Designing a minibinder for a DUF3426 domain-containing protein

A tyrosine on a loop marks this site on the DUF3426 domain-containing protein from a Deltaproteobacteria bacterium, offering a ring to lean on and a hydroxyl for hydrogen bonds.

Target sequence: MRWLALVLGALLLAAPARAADAAGAQVLEHKGRWESGYGAQFYNVVGRLKNTSGHELRYVKLRIEALDEHGNVVARTDTYNESAEALAVPDLNPRELLESGKVKPLPVDAEERFRGSFLKEETPAFTDYRVKVIETPEVTPMKVIETREAPPRSPSE

Starting binder, 92 residues: SKREKLREVIKEVFNDFFFNNLDVPEEELDAIKIAKEMKDKIIEEAGDNLLEEYREKLEKIFKSFIKEAEEYKDSGYDRFDFIPYYRVLRRI

Predicted starting complex, target first:
């Protein structure tokens, strides 16, 4: 009786360690549909994500991949959590946007919406899509940076 | 070229709105007013660079933009999405 319990316990303990969530965020749900405007059709993907990193994040960057019937990626578009959505605007400088202070960080455990799209005239035919988290940079505290300089080793002056 | 200068005007007008309206609350953004003002500013700033064929194209795209802003219901968003219309217009 004890060795059966020990064997089961050892098997459970020997189970591969689950990789830490290296992505730092989790996509909770998503859906897509075709929508039309004058001169264009868009496949719009909307969803929700959660900051699972344990840290405040500057943003969450997502990659949406359009897949053909064979599972090949035929198109990609990058997007962000809603508060950082301006980072997806073509031709804006992302460093300048982040330095402006206008992109609000995503708090620990916070959930936000996201949206991205494929423009039909740029996009090969596809039958499915997937969403990946590709960047989750942490906010770097200014005070921590300044205090990390080693004080001079001059013990007594 | 005049087309390249028109594209530069479109880029400047859209990026200026995006940059300056990042932190404006949704209830303070009037998407219809913004779309009309953007169109008018592009036409004014492009001046002689706005060839008639591109003016007609611009007008049609903005007509659709304004109509969508009047009627929008998003698939989980409360805020009108300006980014897809910039993606179309930057390639005019």
């Amino acid at each position: 009786m004890r060795w059966l319990a020990l064997v089961l316990g050892a098997l459970l303990l020997a189970a591969p360690a689950r990789a830490a969530d290296a992505a730092g965020a989790q996509v909770l749900e998503h859906k897509g549909r075709w929508e039309s405007g004058y001169g264009a059709q868009f496949y719009n993907v909307v969803g929700r994500l959660k900051n699972t990193s344990g840290h405040e994040l500057r943003y969450v960057k997502l990659r949406i991949e359009a897949l053909d019937e064979h599972g090949n990626v035929v198109a990609r578009t990058d997007t962000y959590n809603e508060s950082a959505e301006a980072l997806a605007v073509p031709d804006l400088n992302p460093r300048e946007l982040l330095e402006s202070g206008k992109v609000k960080p995503l708090p620990v455990d916070a959930e936000e919406r996201f949206r991205g799209s494929f423009l039909k005239e740029e996009t090969p035919a596809f039958t499915d899509y997937r969403v990946k988290v590709i960047e989750t940079p942490e906010v770097t505290p200014m005070k921590v940076i300044e205090t990390r300089e080693a004080p001079p080793r001059s013990p007594s002056e | 070229s005049k087309r390249e200068k028109l594209r530069e005007v479109i880029k400047e007008v859209f990026n200026d709105f995006f940059f300056n309206n990042l932190d404006v609350p949704e209830e303070e953004l009037d998407a219809i007013k913004i779309a009309k003002e953007m169109k008018d500013k592009i036409i004014e700033e492009a001046g002689d660079n706005l060839l008639e064929e591109y003016r007609e194209k611009l007008e049609k795209i903005f007509k659709s933009f304004i109509k969508e802003a009047e009627e929008y219901k998003d698939s989980g968003y409360d805020r009108f999405d300006f980014i897809p219309y910039y993606r179309v217009l930057r390639r005019i």

That tyrosine, target Tyr38, meets the binder's third helix, while helices 1 and 4 supply most other contacts. All structures and binding effects here are computed and would need experimental confirmation.

How does changing arginine 90 to histidine and arginine 91 to lysine in the binder affect binding? It sharply erodes predicted binding. These helix 4 arginines form salt bridges with target Asp91 and Glu122, which shorter side chains may struggle to reach. The mutant cannot be placed reliably.

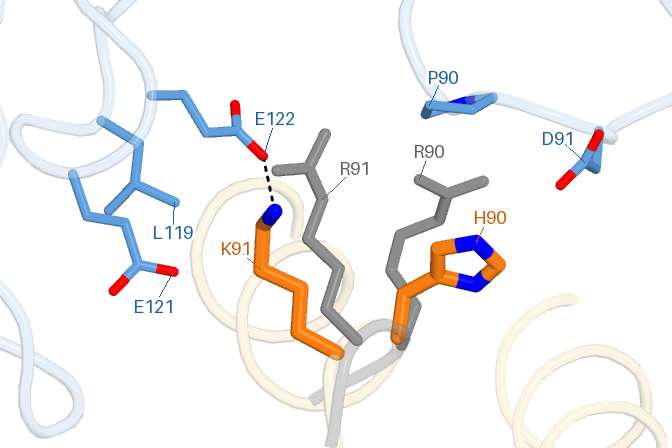
Arginine 90 to histidine and arginine 91 to lysine near target Asp91 and Glu122, with old side chains gray, new ones orange and target residues blue. Only one of the repeated predictions is pictured each time, with dashes for its possible hydrogen bonds; a bond that most other predictions lack is treated as absent in the text.

Suppose we change tyrosine 77 to phenylalanine and phenylalanine 80 to tyrosine: is that an upgrade? No, the prediction is more of a wash. Binder loop position 77 loses its contacts, including a hydrogen bond to the target's Phe114 backbone. On helix 4, Tyr80 settles against target Glu85 and Ala86, perhaps compensating.

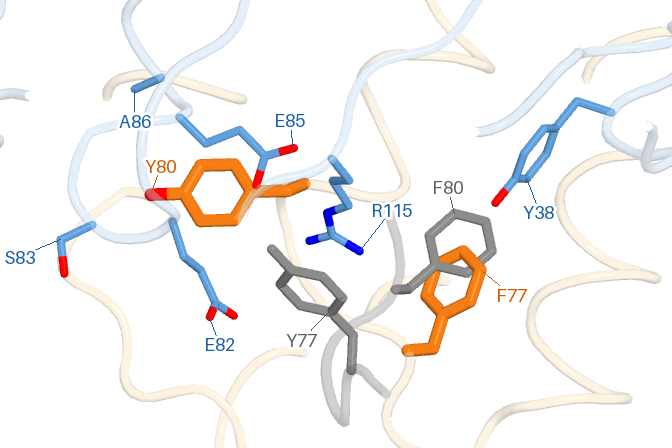
Tyrosine 77 to phenylalanine and phenylalanine 80 to tyrosine near target Glu85 and Arg115, with the old binder overlaid on the new pose.

Take phenylalanine 18 to serine, isoleucine 61 to glutamate and arginine 87 to glutamine: better binder, worse or equivalent? Far worse, as modelled, with no dependable bound arrangement. The original residues touch target Val89, Tyr38 and Ser117 respectively, and making the greasy contacts polar may contribute.

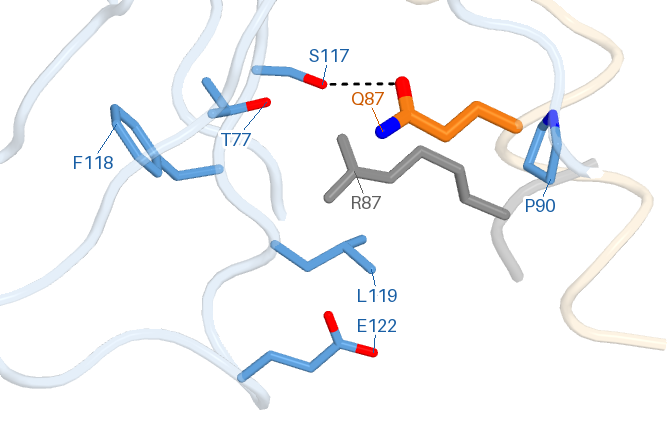
Arginine 87 to glutamine near target Ser117 and Glu122.

With asparagine 15 to leucine and phenylalanine 19 to tryptophan, is the complex more or less stable? More stable, by prediction. On helix 1, Leu15 touches target Asp91 as well as Leu92, while Trp19 keeps target Leu97 and Ser100 and spreads onto Glu96 and Lys102. Either swap may bury more nonpolar surface. This mutant becomes the working design, the base for what follows.

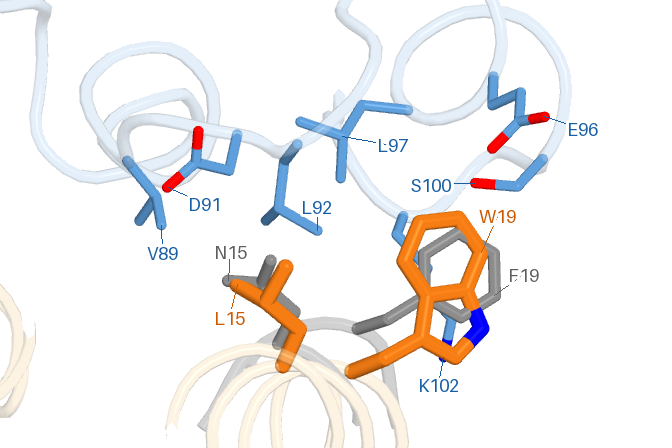
Asparagine 15 to leucine and phenylalanine 19 to tryptophan near target Leu92 and Leu97.

Does tryptophan 19 to phenylalanine, with phenylalanine 80 to tyrosine, improve binding? No, computed binding falls steeply. Binder Trp19 lies along target Leu97 and its neighbours, while Phe80 only grazes target Arg115. No trustworthy complex emerges to show which change matters.

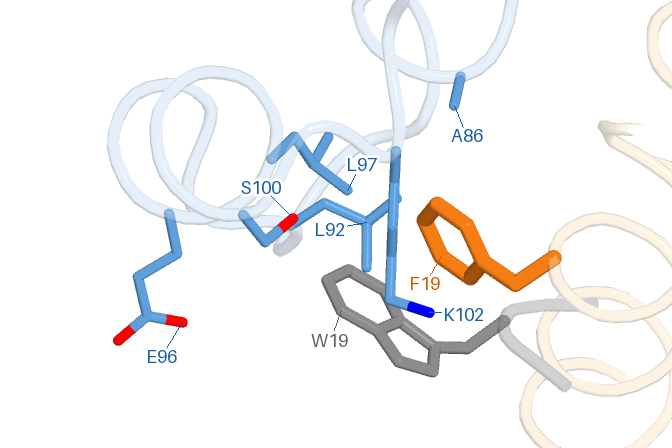
Tryptophan 19 to phenylalanine near target Glu96, Leu97 and Lys102.

Would skipping phenylalanine 18 to tyrosine plus phenylalanine 80 to tyrosine mean missing a better binder? No, predicted binding declines greatly. Binder Tyr18 still meets target Ala86, Val89 and Leu92, but Tyr80 finds no lasting partner. The binder shifts, and its Ser64 leaves target Tyr38.

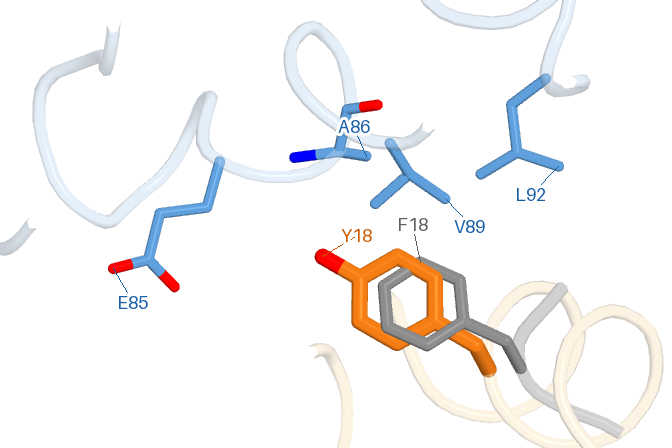
Phenylalanine 18 to tyrosine near target Ala86, Val89 and Leu92.

What do serine 75 to tyrosine, tyrosine 77 to glutamate and arginine 87 to tryptophan do to binding? They severely weaken it in the model. Binder position 75 stays unengaged, and Glu77 abandons target Arg113 and Arg115. Binder Trp87 trades polar bonds with target Ser117 and Glu122 for contact with Leu119, and the binder moves.

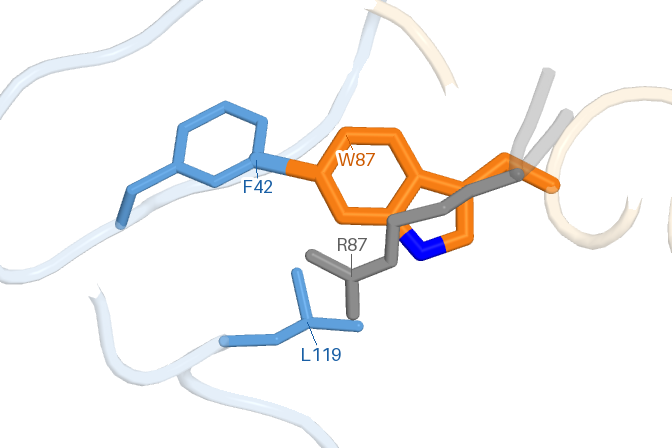
Arginine 87 to tryptophan near target Phe42 and Leu119, with the old binder overlaid on the new pose.

Would serine 75 to aspartate, tyrosine 77 to tryptophan and arginine 90 to tyrosine be an upgrade? No, a predicted downgrade. Binder Asp75 reaches target Arg2, but Trp77 leaves target Arg113 and Arg115, and uncharged Tyr90 cannot keep the salt bridge to target Asp91.

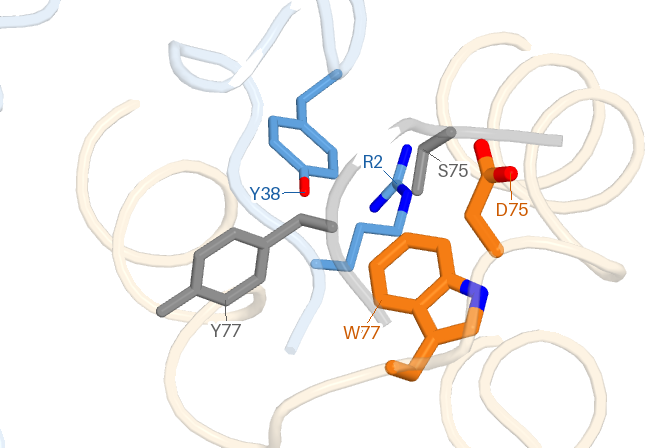
Serine 75 to aspartate and tyrosine 77 to tryptophan near target Arg2 and Tyr38, with the old binder overlaid on the new pose.

Is a binder with leucine 15 to tyrosine and arginine 87 to alanine better, worse or equivalent? Far worse, by computation. The swaps replace a leucine resting on target Asp91 and Leu92 and an arginine bonded to target Ser117 and Glu122. Without a credible placement, the cause stays uncertain.

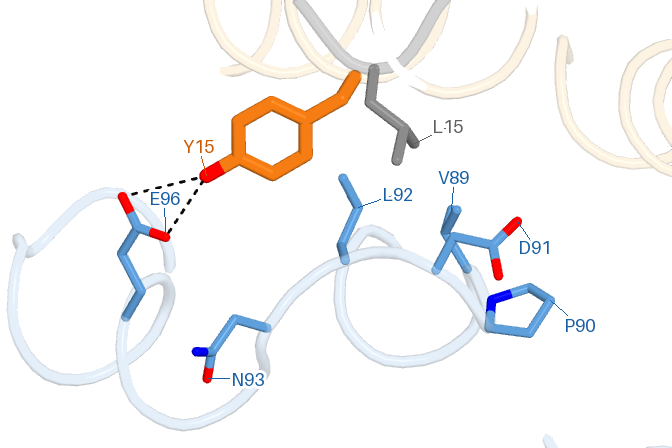
Leucine 15 to tyrosine near target Asp91 and Leu92.

If leucine 15 to phenylalanine, glycine 76 to leucine and proline 84 to tyrosine go in, is the complex more or less stable? Much less stable, as predicted. Binder Phe15 adds target Val89, Leu76 reaches target Val46, and Tyr84 keeps target Tyr38 and Phe42. The bulk may unsettle neighbours, since binder Arg79 loses its backbone hydrogen bond to target Arg115.

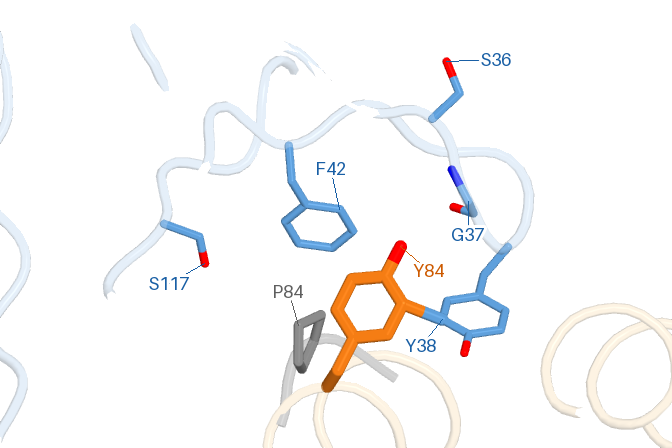
Proline 84 to tyrosine near target Tyr38 and Phe42.

Do serine 75 to methionine and tyrosine 86 to alanine help? No, expected binding is far worse. Binder position 75 has no lasting contact either way. The likelier cause is losing Tyr86, which covers target Val89 and Pro90 and hydrogen-bonds to Asp91, all beyond alanine's reach.

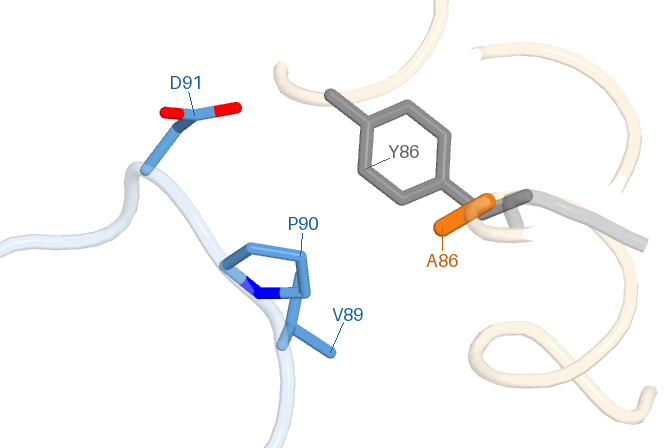
Tyrosine 86 to alanine near target Val89, Pro90 and Asp91.

Would leaving out tryptophan 19 to phenylalanine plus tyrosine 85 to leucine mean missing a better binder? Yes, it is predicted to bind better. Binder Phe19 gives up target Glu96 but retains Leu97, Ser100 and Lys102, while Leu85 touches target Tyr38 as the tyrosine does. These contacts do not explain the gain. Both swaps enter the working design.

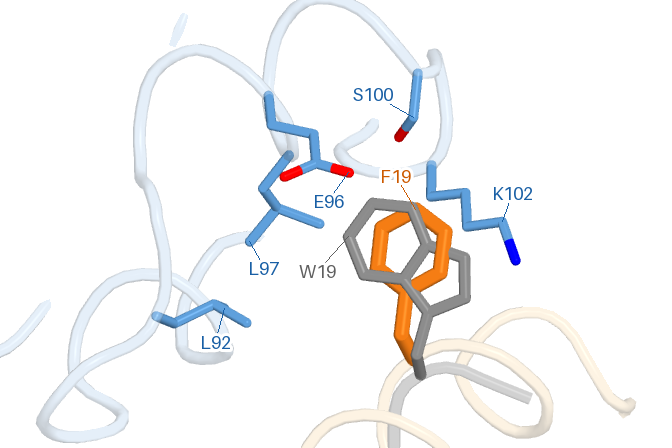
Tryptophan 19 to phenylalanine near target Leu97, Ser100 and Lys102.

How do phenylalanine 18 to tyrosine, phenylalanine 80 to tyrosine and proline 84 to leucine change binding? They boost it in the model, and all join the working design. Binder Tyr18 keeps target Ala86 and Val89. Where Phe80 meets only target Glu85, Tyr80 adds target Trp3, Arg115 and Gly116 and hydrogen-bonds to Ser117. Binder Leu84 adds target Met1 to Tyr38 and Phe42. The same tyrosine pair fares badly earlier, so removing a helix-straining proline may let Tyr80 settle, although positions 19 and 85 also differ now.

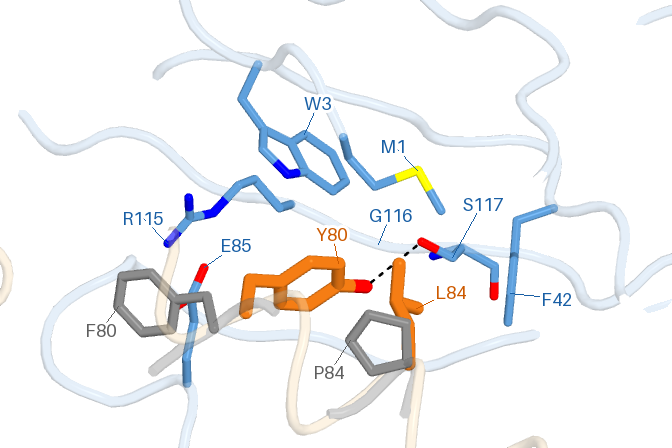
Phenylalanine 80 to tyrosine and proline 84 to leucine near target Trp3, Phe42 and Ser117.

Suppose we try phenylalanine 19 to aspartate, glutamate 68 to valine and tyrosine 80 to glutamine: an upgrade? No, a computed downgrade. Binder Asp19 exchanges the ring's packing for a salt bridge to target Lys102. On helix 3, Val68 loses hydrogen bonds to target Met1 and Tyr38, while on helix 4, Gln80 lets go of target Trp3 and Ser117.

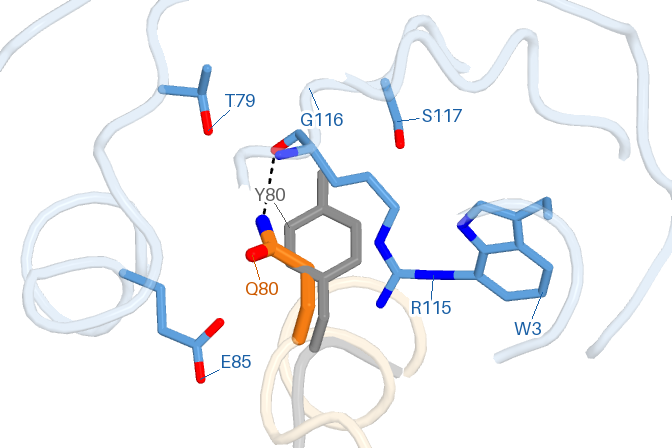
Tyrosine 80 to glutamine near target Trp3, Arg115 and Ser117.

Consider tyrosine 80 to phenylalanine and leucine 84 to proline: better, worse or equivalent? Worse, by prediction. Binder Phe80 lacks the hydroxyl for target Ser117 and merely brushes Tyr38 and Arg115, while Pro84 loses target Met1. Binder Tyr18 remains, so this supports the value of Tyr80 and Leu84 as a pair without separating them.

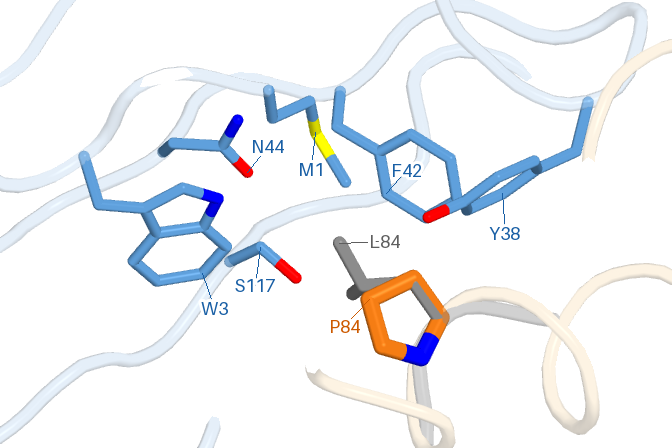
Leucine 84 to proline near target Met1, Tyr38 and Phe42.

With leucine 85 to methionine and arginine 87 to glutamate, is the complex more or less stable? About equally stable, as modelled, so the working design stands. Binder position 85 skims target Tyr38 either way. Binder Glu87 forfeits the bonds to target Ser117 and Glu122, suggesting that the arginine is dispensable here.

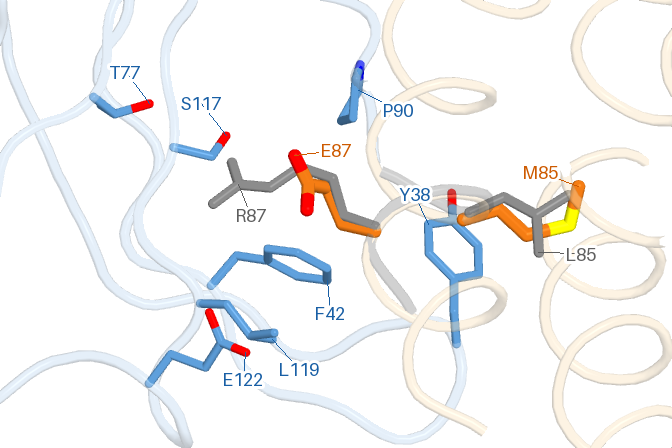
Leucine 85 to methionine and arginine 87 to glutamate near target Tyr38, Ser117 and Glu122.

Do glutamate 68 to tryptophan and tyrosine 80 to aspartate strengthen binding? No, predicted binding drops. Binder Trp68 still leans on target Tyr38 but loses the glutamate's hydrogen bonds. Binder Asp80 pairs with target Arg115, yet gives up Ser117 and sits near the target's similarly negative Glu85.

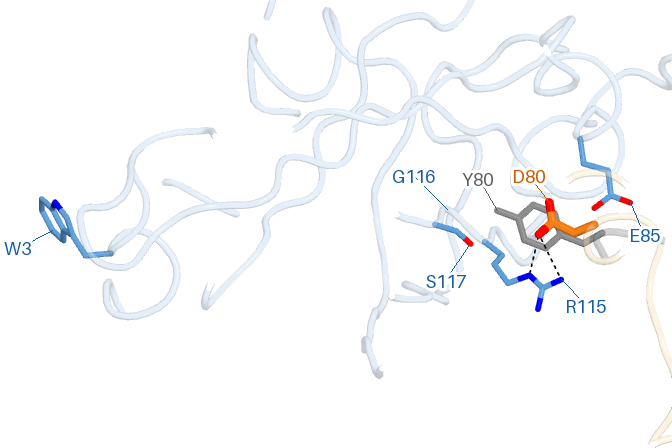
Tyrosine 80 to aspartate near target Glu85, Arg115 and Ser117.

Would passing over tyrosine 18 to tryptophan, leucine 84 to isoleucine and valine 88 to lysine mean missing a better binder? No, computed binding declines sharply. Binder Trp18 gains a hydrogen bond to the target's Ala86 backbone, and Lys88 a salt bridge to target Glu121. However, Ile84 and Lys88 both leave target Phe42, a loss of nonpolar cover that may outweigh those gains.

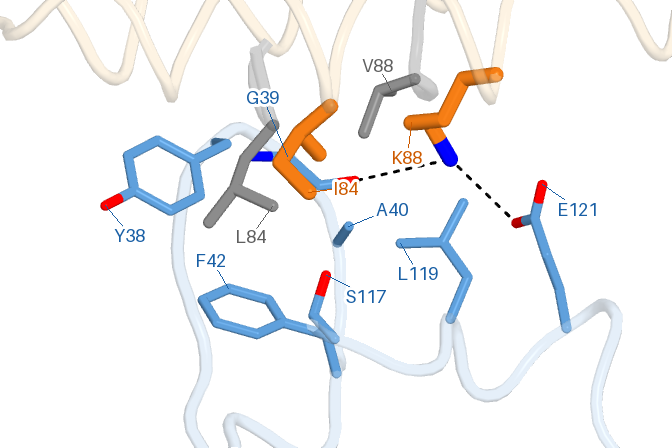
Leucine 84 to isoleucine and valine 88 to lysine near target Phe42, Leu119 and Glu121.

The best design overall is predicted to bind far better than the start, with a confidently modelled interface. It carries asparagine 15 to leucine, phenylalanine 18 to tyrosine, phenylalanine 80 to tyrosine, proline 84 to leucine and tyrosine 85 to leucine.

Final sequence: SKREKLREVIKEVFLDFYFNNLDVPEEELDAIKIAKEMKDKIIEEAGDNLLEEYREKLEKIFKSFIKEAEEYKDSGYDRYDFILLYRVLRRI

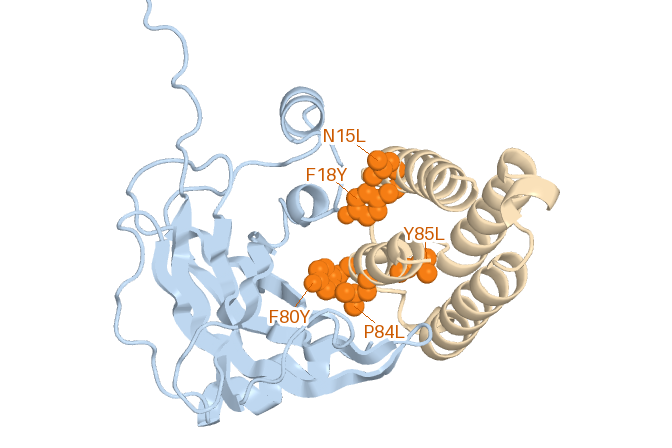
The final complex, with the target pale blue, the binder pale orange and side chains that differ from the start as orange spheres.

What does this target want from a binder? On helix 1, the predictions favor leucine at 15 against target Leu92, and aromatic rings at 18 and 19 against target Val89 and Leu97. On helix 3, they favor hydrogen-bonding Ser64 and Glu68 beside target Tyr38. On helix 4, they favor Tyr80 reaching target Ser117, nonpolar Leu84 and Val88 over target Phe42, Tyr86 and Arg90 engaging target Asp91, and Arg91 pairing with target Glu122.

Because the swaps come in groups, each preference is an inference. The predictions argue against stripping the rings from binder positions 18, 19, 80 or 86, restoring phenylalanine 80 with proline 84, and giving up nonpolar packing for a new salt bridge.